Researcher: A loop tyrosine, touched by both a strand and a helix of the starting minibinder, marks this site on an aspartyl protease from Alteribacillus.

The target is: MDLTVQNGLLTTTMTIFFQNKSLTVDEIIIDTGSTHTMISADVVSDIDITYQNNDPIYEAYGIGGSAYFFTKTMDEIHIGSYVWTHHPIDIGTLPPRHNGLIGLDLLMKQPLMIDFQKQILHSSMKNTSM

The 65-residue starting binder is: SPERYERWTVKYKNKKGEDKTATLIIYLDENGDAYDVELIAEDEEDEDIIEKILAFLRLYFRKRR

Modeller: Every structure and binding outcome here is a computer prediction, not a measurement.

Researcher: The first step pairs I53Y and Y60R in the binder's helix. Ile53 rests on target Ile57 and Tyr68, and Tyr60 on target Ala41, Thr50 and Phe70. Does the pair improve binding?

Modeller: No, predicted binding is worse, and no reliable pose emerges. Extra bulk or a charge may disturb these largely nonpolar contacts, but neither edit can be blamed alone.

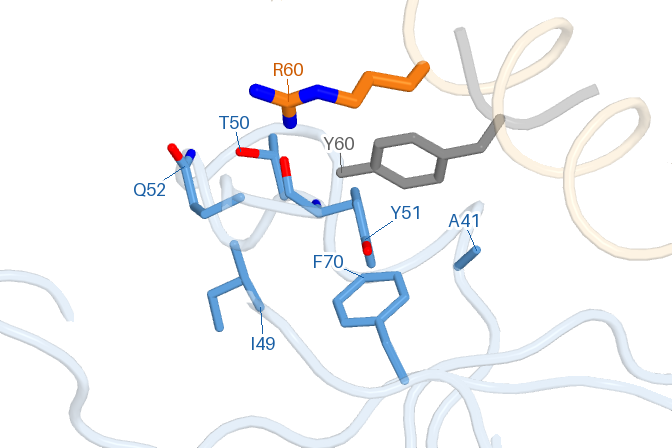
Y60R laid onto the earlier pose, with the old side chain gray, the new one orange, and target residues including Ala41, Thr50 and Phe70 blue. In every panel, a dashed line is a polar contact in that particular model; the description keeps to bonds found in a majority of the models.

Researcher: Binder Trp8, on the first strand, lies against target Tyr51, Gln52 and Asn53. Would I regret ordering W8R?

Modeller: Probably; modelled binding gets worse. The binder's placement becomes uncertain, perhaps because arginine cannot replace a broad ring against that loop.

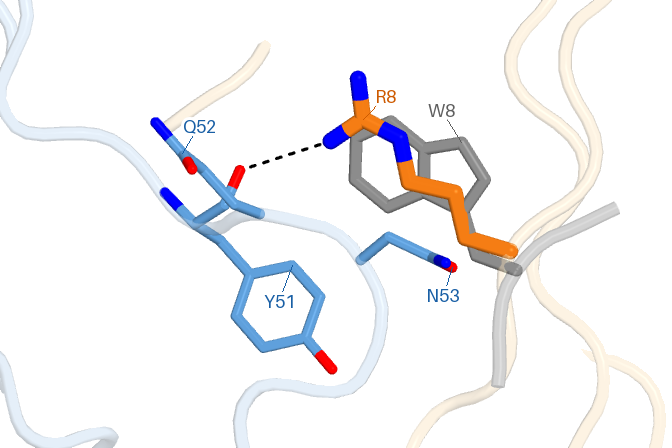
W8R beside target Tyr51, Gln52 and Asn53.

Researcher: Ile49, in the binder's helix, grazes target Tyr68. Is the I49Q variant worse at binding than the starting design?

Modeller: No, it's predicted to be better and becomes the current lead. Gln49 brushes target Glu59 and Tyr68, while binder Lys15 gains a salt bridge to that glutamate. A polar residue may suit this charged edge.

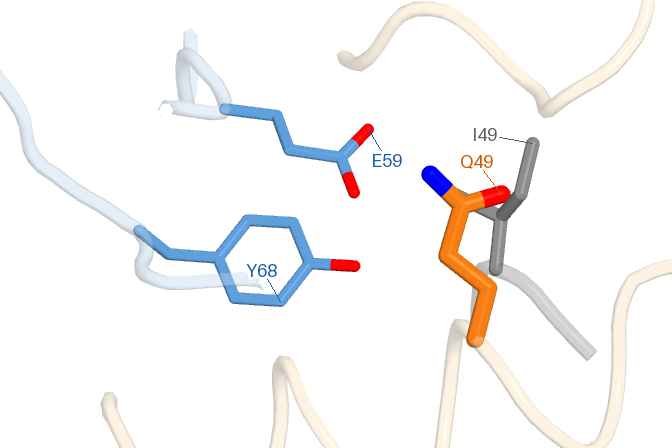
I49Q near target Glu59 and Tyr68.

Researcher: Lys11, on the binder's strand, leans on target Asn54 and Pro56 and shares a backbone hydrogen bond with target Ile57. Does K11N improve binding?

Modeller: No, it weakens predicted binding. Asn11 keeps that bond and adds one to the backbone of target Asn54, but the packing disappears, which probably costs more.

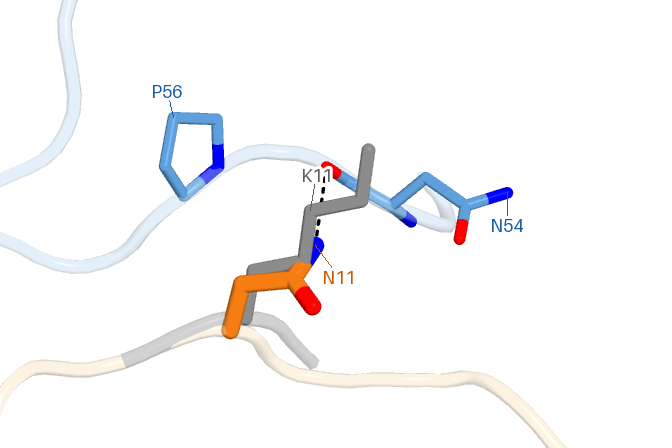
K11N with target Asn54 and Pro56.

Researcher: W8A removes the binder's ring from target Tyr51, Gln52 and Asn53. Is that an order I'd regret?

Modeller: Probably; computed binding is far worse, with no dependable pose. A methyl group presumably covers too little of the loop.

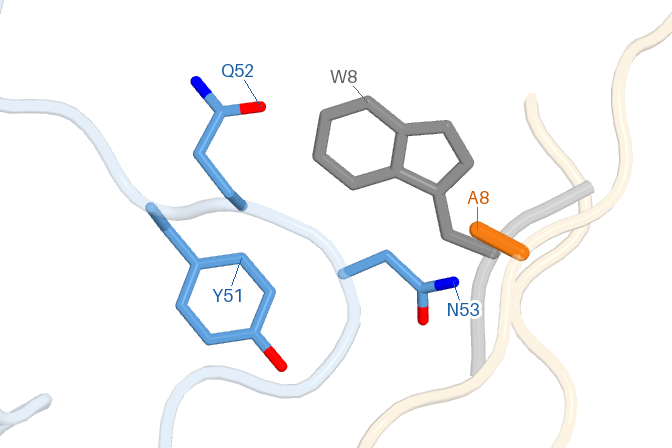
W8A beside target Tyr51, Gln52 and Asn53.

Researcher: Phe56, in the binder's helix, sits against target Ile57, Tyr68, Phe69, Phe70 and Gly92. Is F56H worse than the current lead?

Modeller: No, their predicted binding is comparable, but the pose changes: His56 contacts and hydrogen-bonds to target Tyr58 and Asp90. That doesn't show histidine fits the original patch, and Phe56 stays.

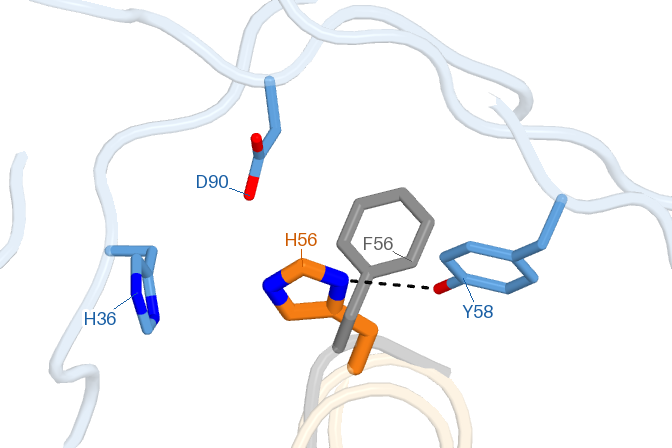
F56H with the old binder laid onto the new pose, near target His36, Tyr58 and Asp90.

Researcher: Tyr12, on the binder's strand, only skims target Ile57. Does Y12N help binding?

Modeller: No, the prediction is worse and the pose unsettled. So faint a contact doesn't explain that; the ring might support the binder's own fold.

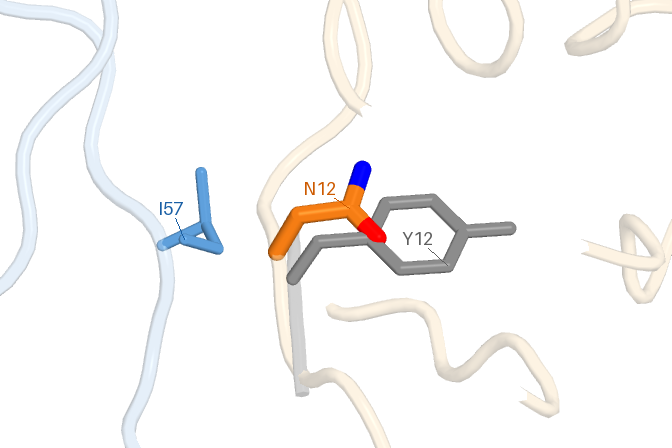
Y12N near target Ile57.

Researcher: The next step combines R7T and F56T. Binder Arg7 grazes target Asn53, while binder Phe56 covers the patch around target Tyr68 and Phe70. Would I regret this pair?

Modeller: Probably; expected binding drops, and no pose is trustworthy. Threonine may be too small for that patch, though the two effects aren't separated.

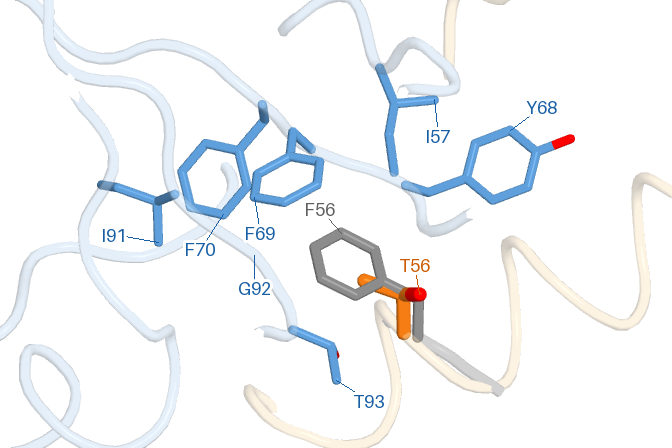
F56T among target Ile57, Tyr68, Phe69, Phe70 and Gly92.

Researcher: K11P replaces the binder lysine lying on target Asn54 and Pro56. Does this variant bind worse than the current lead?

Modeller: No, it's predicted to bind far better and is carried forward. Pro11 keeps the packing and the backbone bond to target Ile57, though binder Tyr60 loses contact with target Ile91. Proline's ring may hold the backbone in a shape that fits.

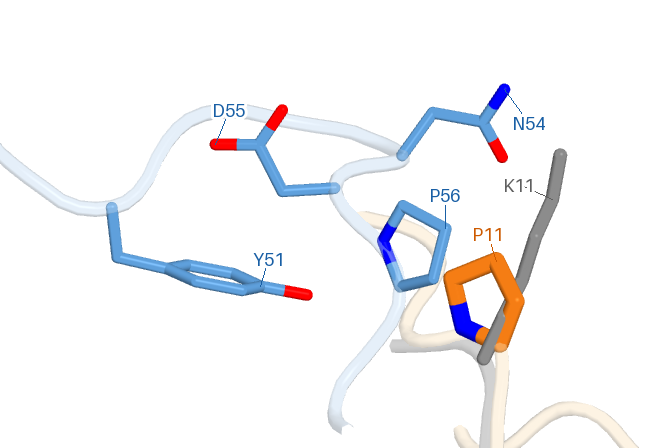
K11P beside target Tyr51, Asn54, Asp55 and Pro56.

Researcher: Arg64, in a binder loop, has no lasting contact with the target. Does R64K improve binding?

Modeller: No, it's roughly neutral in the prediction and isn't kept. Lysine preserves the charge and likewise finds no steady partner.

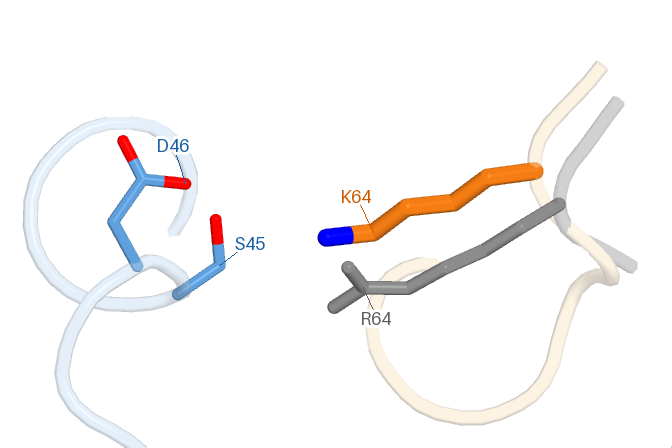
R64K with target Ser45 and Asp46.

Researcher: Binder Trp8 covers target Tyr51 through Asn53, and Lys52, in the binder's helix, rests on target Tyr68. Would I regret ordering W8G with K52L?

Modeller: Probably; modelled binding is far worse. Leu52 still meets target Tyr68 and binder Thr9 gains a hydrogen bond to target Asn54, but Gly8 merely brushes target Asn53. The missing ring is the likelier cause, although this step doesn't isolate it.

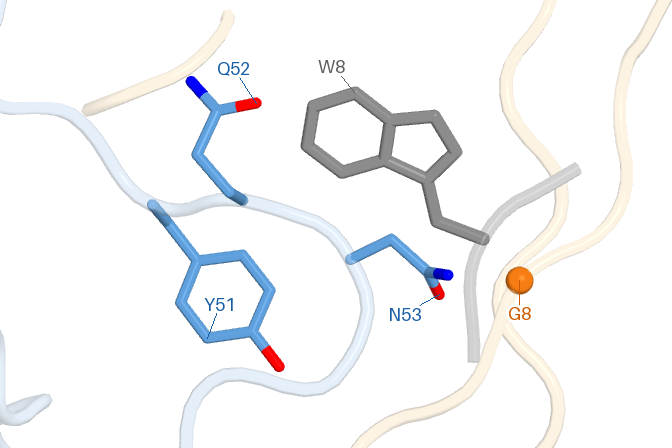
W8G beside target Tyr51, Gln52 and Asn53.

Researcher: Binder Leu57 touches target Tyr51 and Ile57, and binder Tyr60 touches target Ala41, Thr50, Tyr51 and Phe70. Is L57Y with Y60K worse than the current lead?

Modeller: Yes, far worse by prediction, with no convincing placement. Crowding from tyrosine, a charge on the helix's nonpolar face, or both could be responsible.

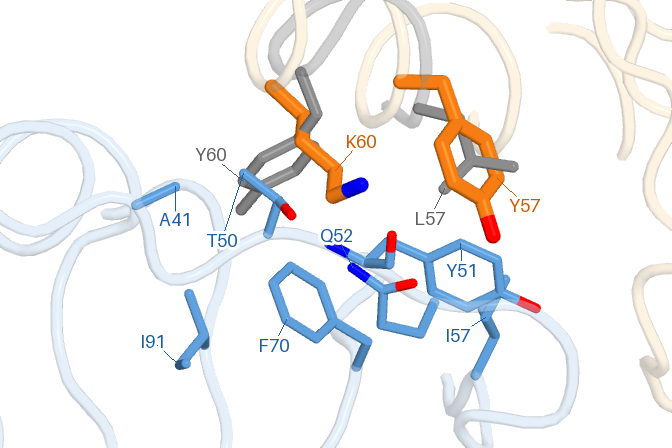
L57Y and Y60K near target Ala41, Thr50, Tyr51, Ile57 and Phe70.

Researcher: Leu59, in the binder's helix, just reaches target Thr93, and binder Arg64 has no steady partner. Does L59I with R64L improve binding?

Modeller: No, computed binding is about the same, so neither is kept. Ile59 holds no lasting contact, while Leu64 settles on target Thr50. Both contacts may be too peripheral to matter much.

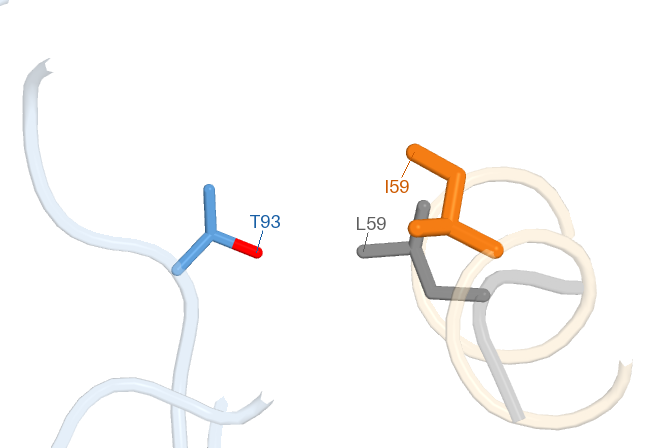
L59I near target Thr93.

Researcher: Binder Arg7 now has no steady contact, while binder Tyr60 meets target Ala41, Thr50, Tyr51 and Phe70. Would I regret R7V with Y60F?

Modeller: No, predicted binding improves, and both join the current lead. Val7 makes no steady contact, Phe60 keeps the tyrosine's partners and adds target Ile91, and binder Thr9 gains a hydrogen bond to target Asn54. Dropping the hydroxyl plausibly suits this nonpolar patch, but valine could also help by favoring the strand.

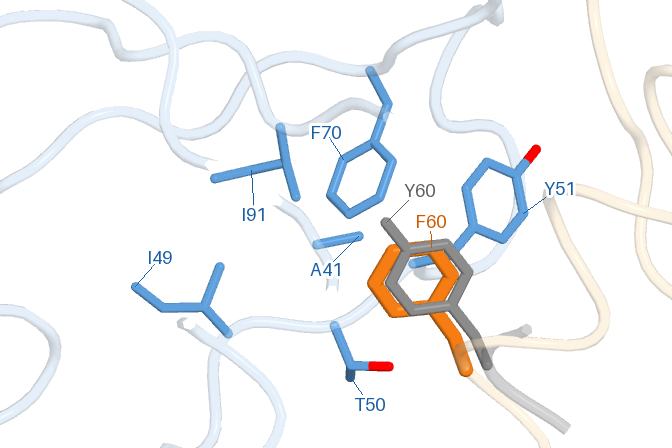
Y60F among target Ala41, Thr50, Tyr51, Phe70 and Ile91.

Researcher: Binder Trp8 and Leu57 both press on target Tyr51. Is the variant with W8T and L57Y worse than the current lead?

Modeller: Yes, its modelled binding is far worse and its pose unreliable. Either edit could spoil the fit around that tyrosine.

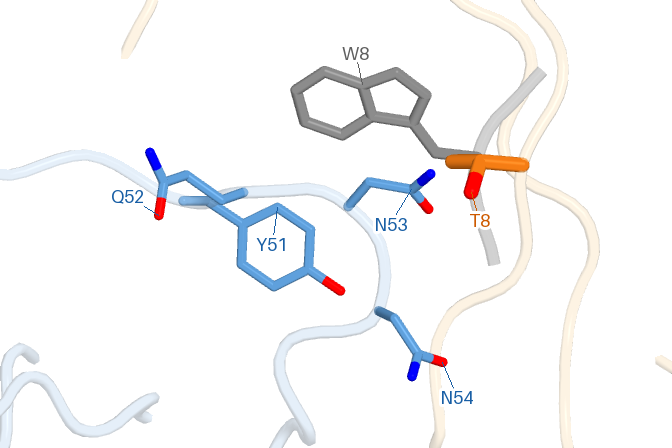
W8T laid onto the earlier pose, beside target Tyr51, Gln52, Asn53 and Asn54.

Researcher: Binder Pro11 nestles against target Asn54 and Pro56. Does P11G improve binding?

Modeller: No, it makes predicted binding far worse. The backbone bond to target Ile57 survives, but the packing goes, along with binder Thr9's added bond to target Asn54. As with asparagine, lost packing seems costly, and glycine's flexibility may compound it.

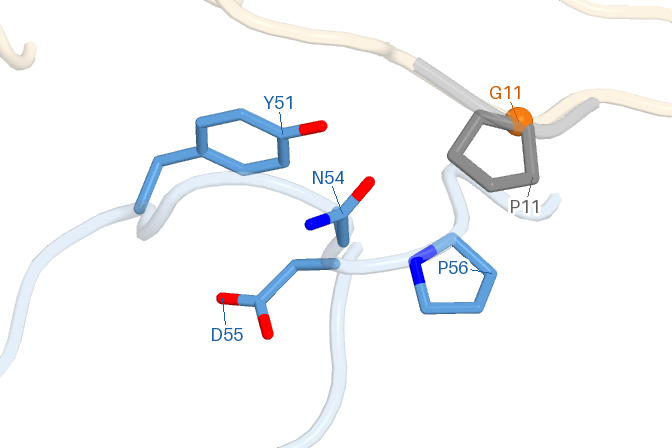
P11G beside target Tyr51, Asn54, Asp55 and Pro56.

Researcher: Lys15, in a binder loop, forms a salt bridge with target Glu59. Is K15R something I'd regret ordering?

Modeller: Not really; expected binding is about unchanged, and lysine stays. Arg15 keeps the bridge and hydrogen-bonds to target Tyr68. Binder Gln49 also bonds to target Glu59, and binder Leu57 reaches target Ile57, yet these extra contacts bring no clear benefit.

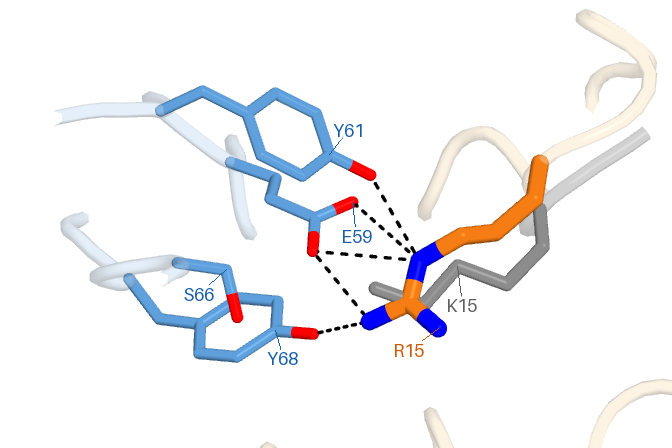
K15R near target Glu59, Tyr61, Ser66 and Tyr68.

Researcher: Binder Lys52 lies on target Tyr68. Is K52L alone worse than the current lead?

Modeller: No, they're comparable in predicted binding, so the lead stands. Leucine meets the same ring, suggesting the charge is dispensable. That also points to W8G as the trouble in their earlier pairing.

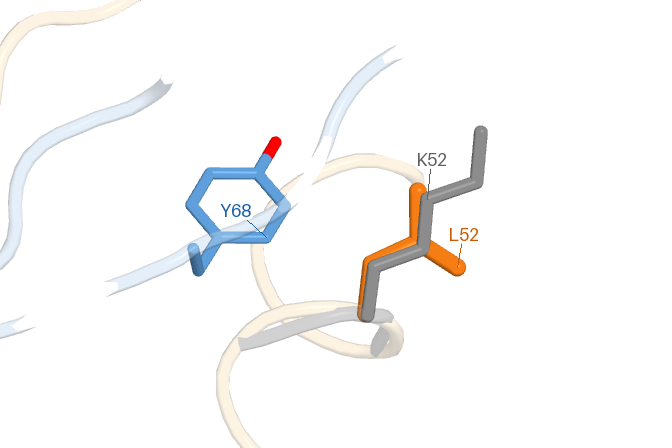
K52L against target Tyr68.

Researcher: Which design comes out best overall?

Modeller: The one carrying R7V, K11P, I49Q and Y60F. It is predicted to bind far better than the start, with a confidently modelled interface.

Its sequence is: SPERYEVWTVPYKNKKGEDKTATLIIYLDENGDAYDVELIAEDEEDEDQIEKILAFLRLFFRKRR

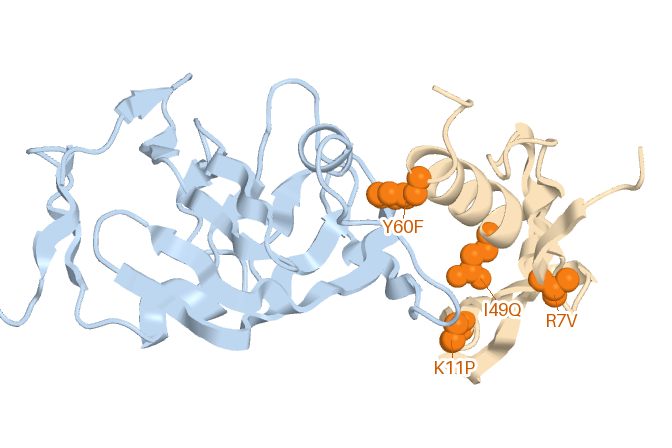
The final complex, with the target pale blue, the binder pale orange and the side chains that differ from the start as orange spheres.

Researcher: What does this target want from a binder?

Modeller: The predictions favor a strand whose backbone bonds to target Asn54 and Ile57. It should carry tryptophan at binder position 8, across target Tyr51 through Asn53, and proline at 11, against target Asn54 and Pro56.

They also favor a nonpolar helix face, with binder Ile53, Phe56, Leu57 and Phe60 covering target Tyr51, Ile57, Tyr68 and Phe70. Near target Glu59, glutamine suits binder position 49, and either lysine or arginine serves at 15. Binder positions 52, 59 and 64 tolerate the edits tried.

They argue against replacing binder Trp8, giving up packing at 11, or putting asparagine at 12. Positive charge at 60, tyrosine at 53 or 57, and threonine at 56 also look unfavorable, though that evidence comes only from paired edits.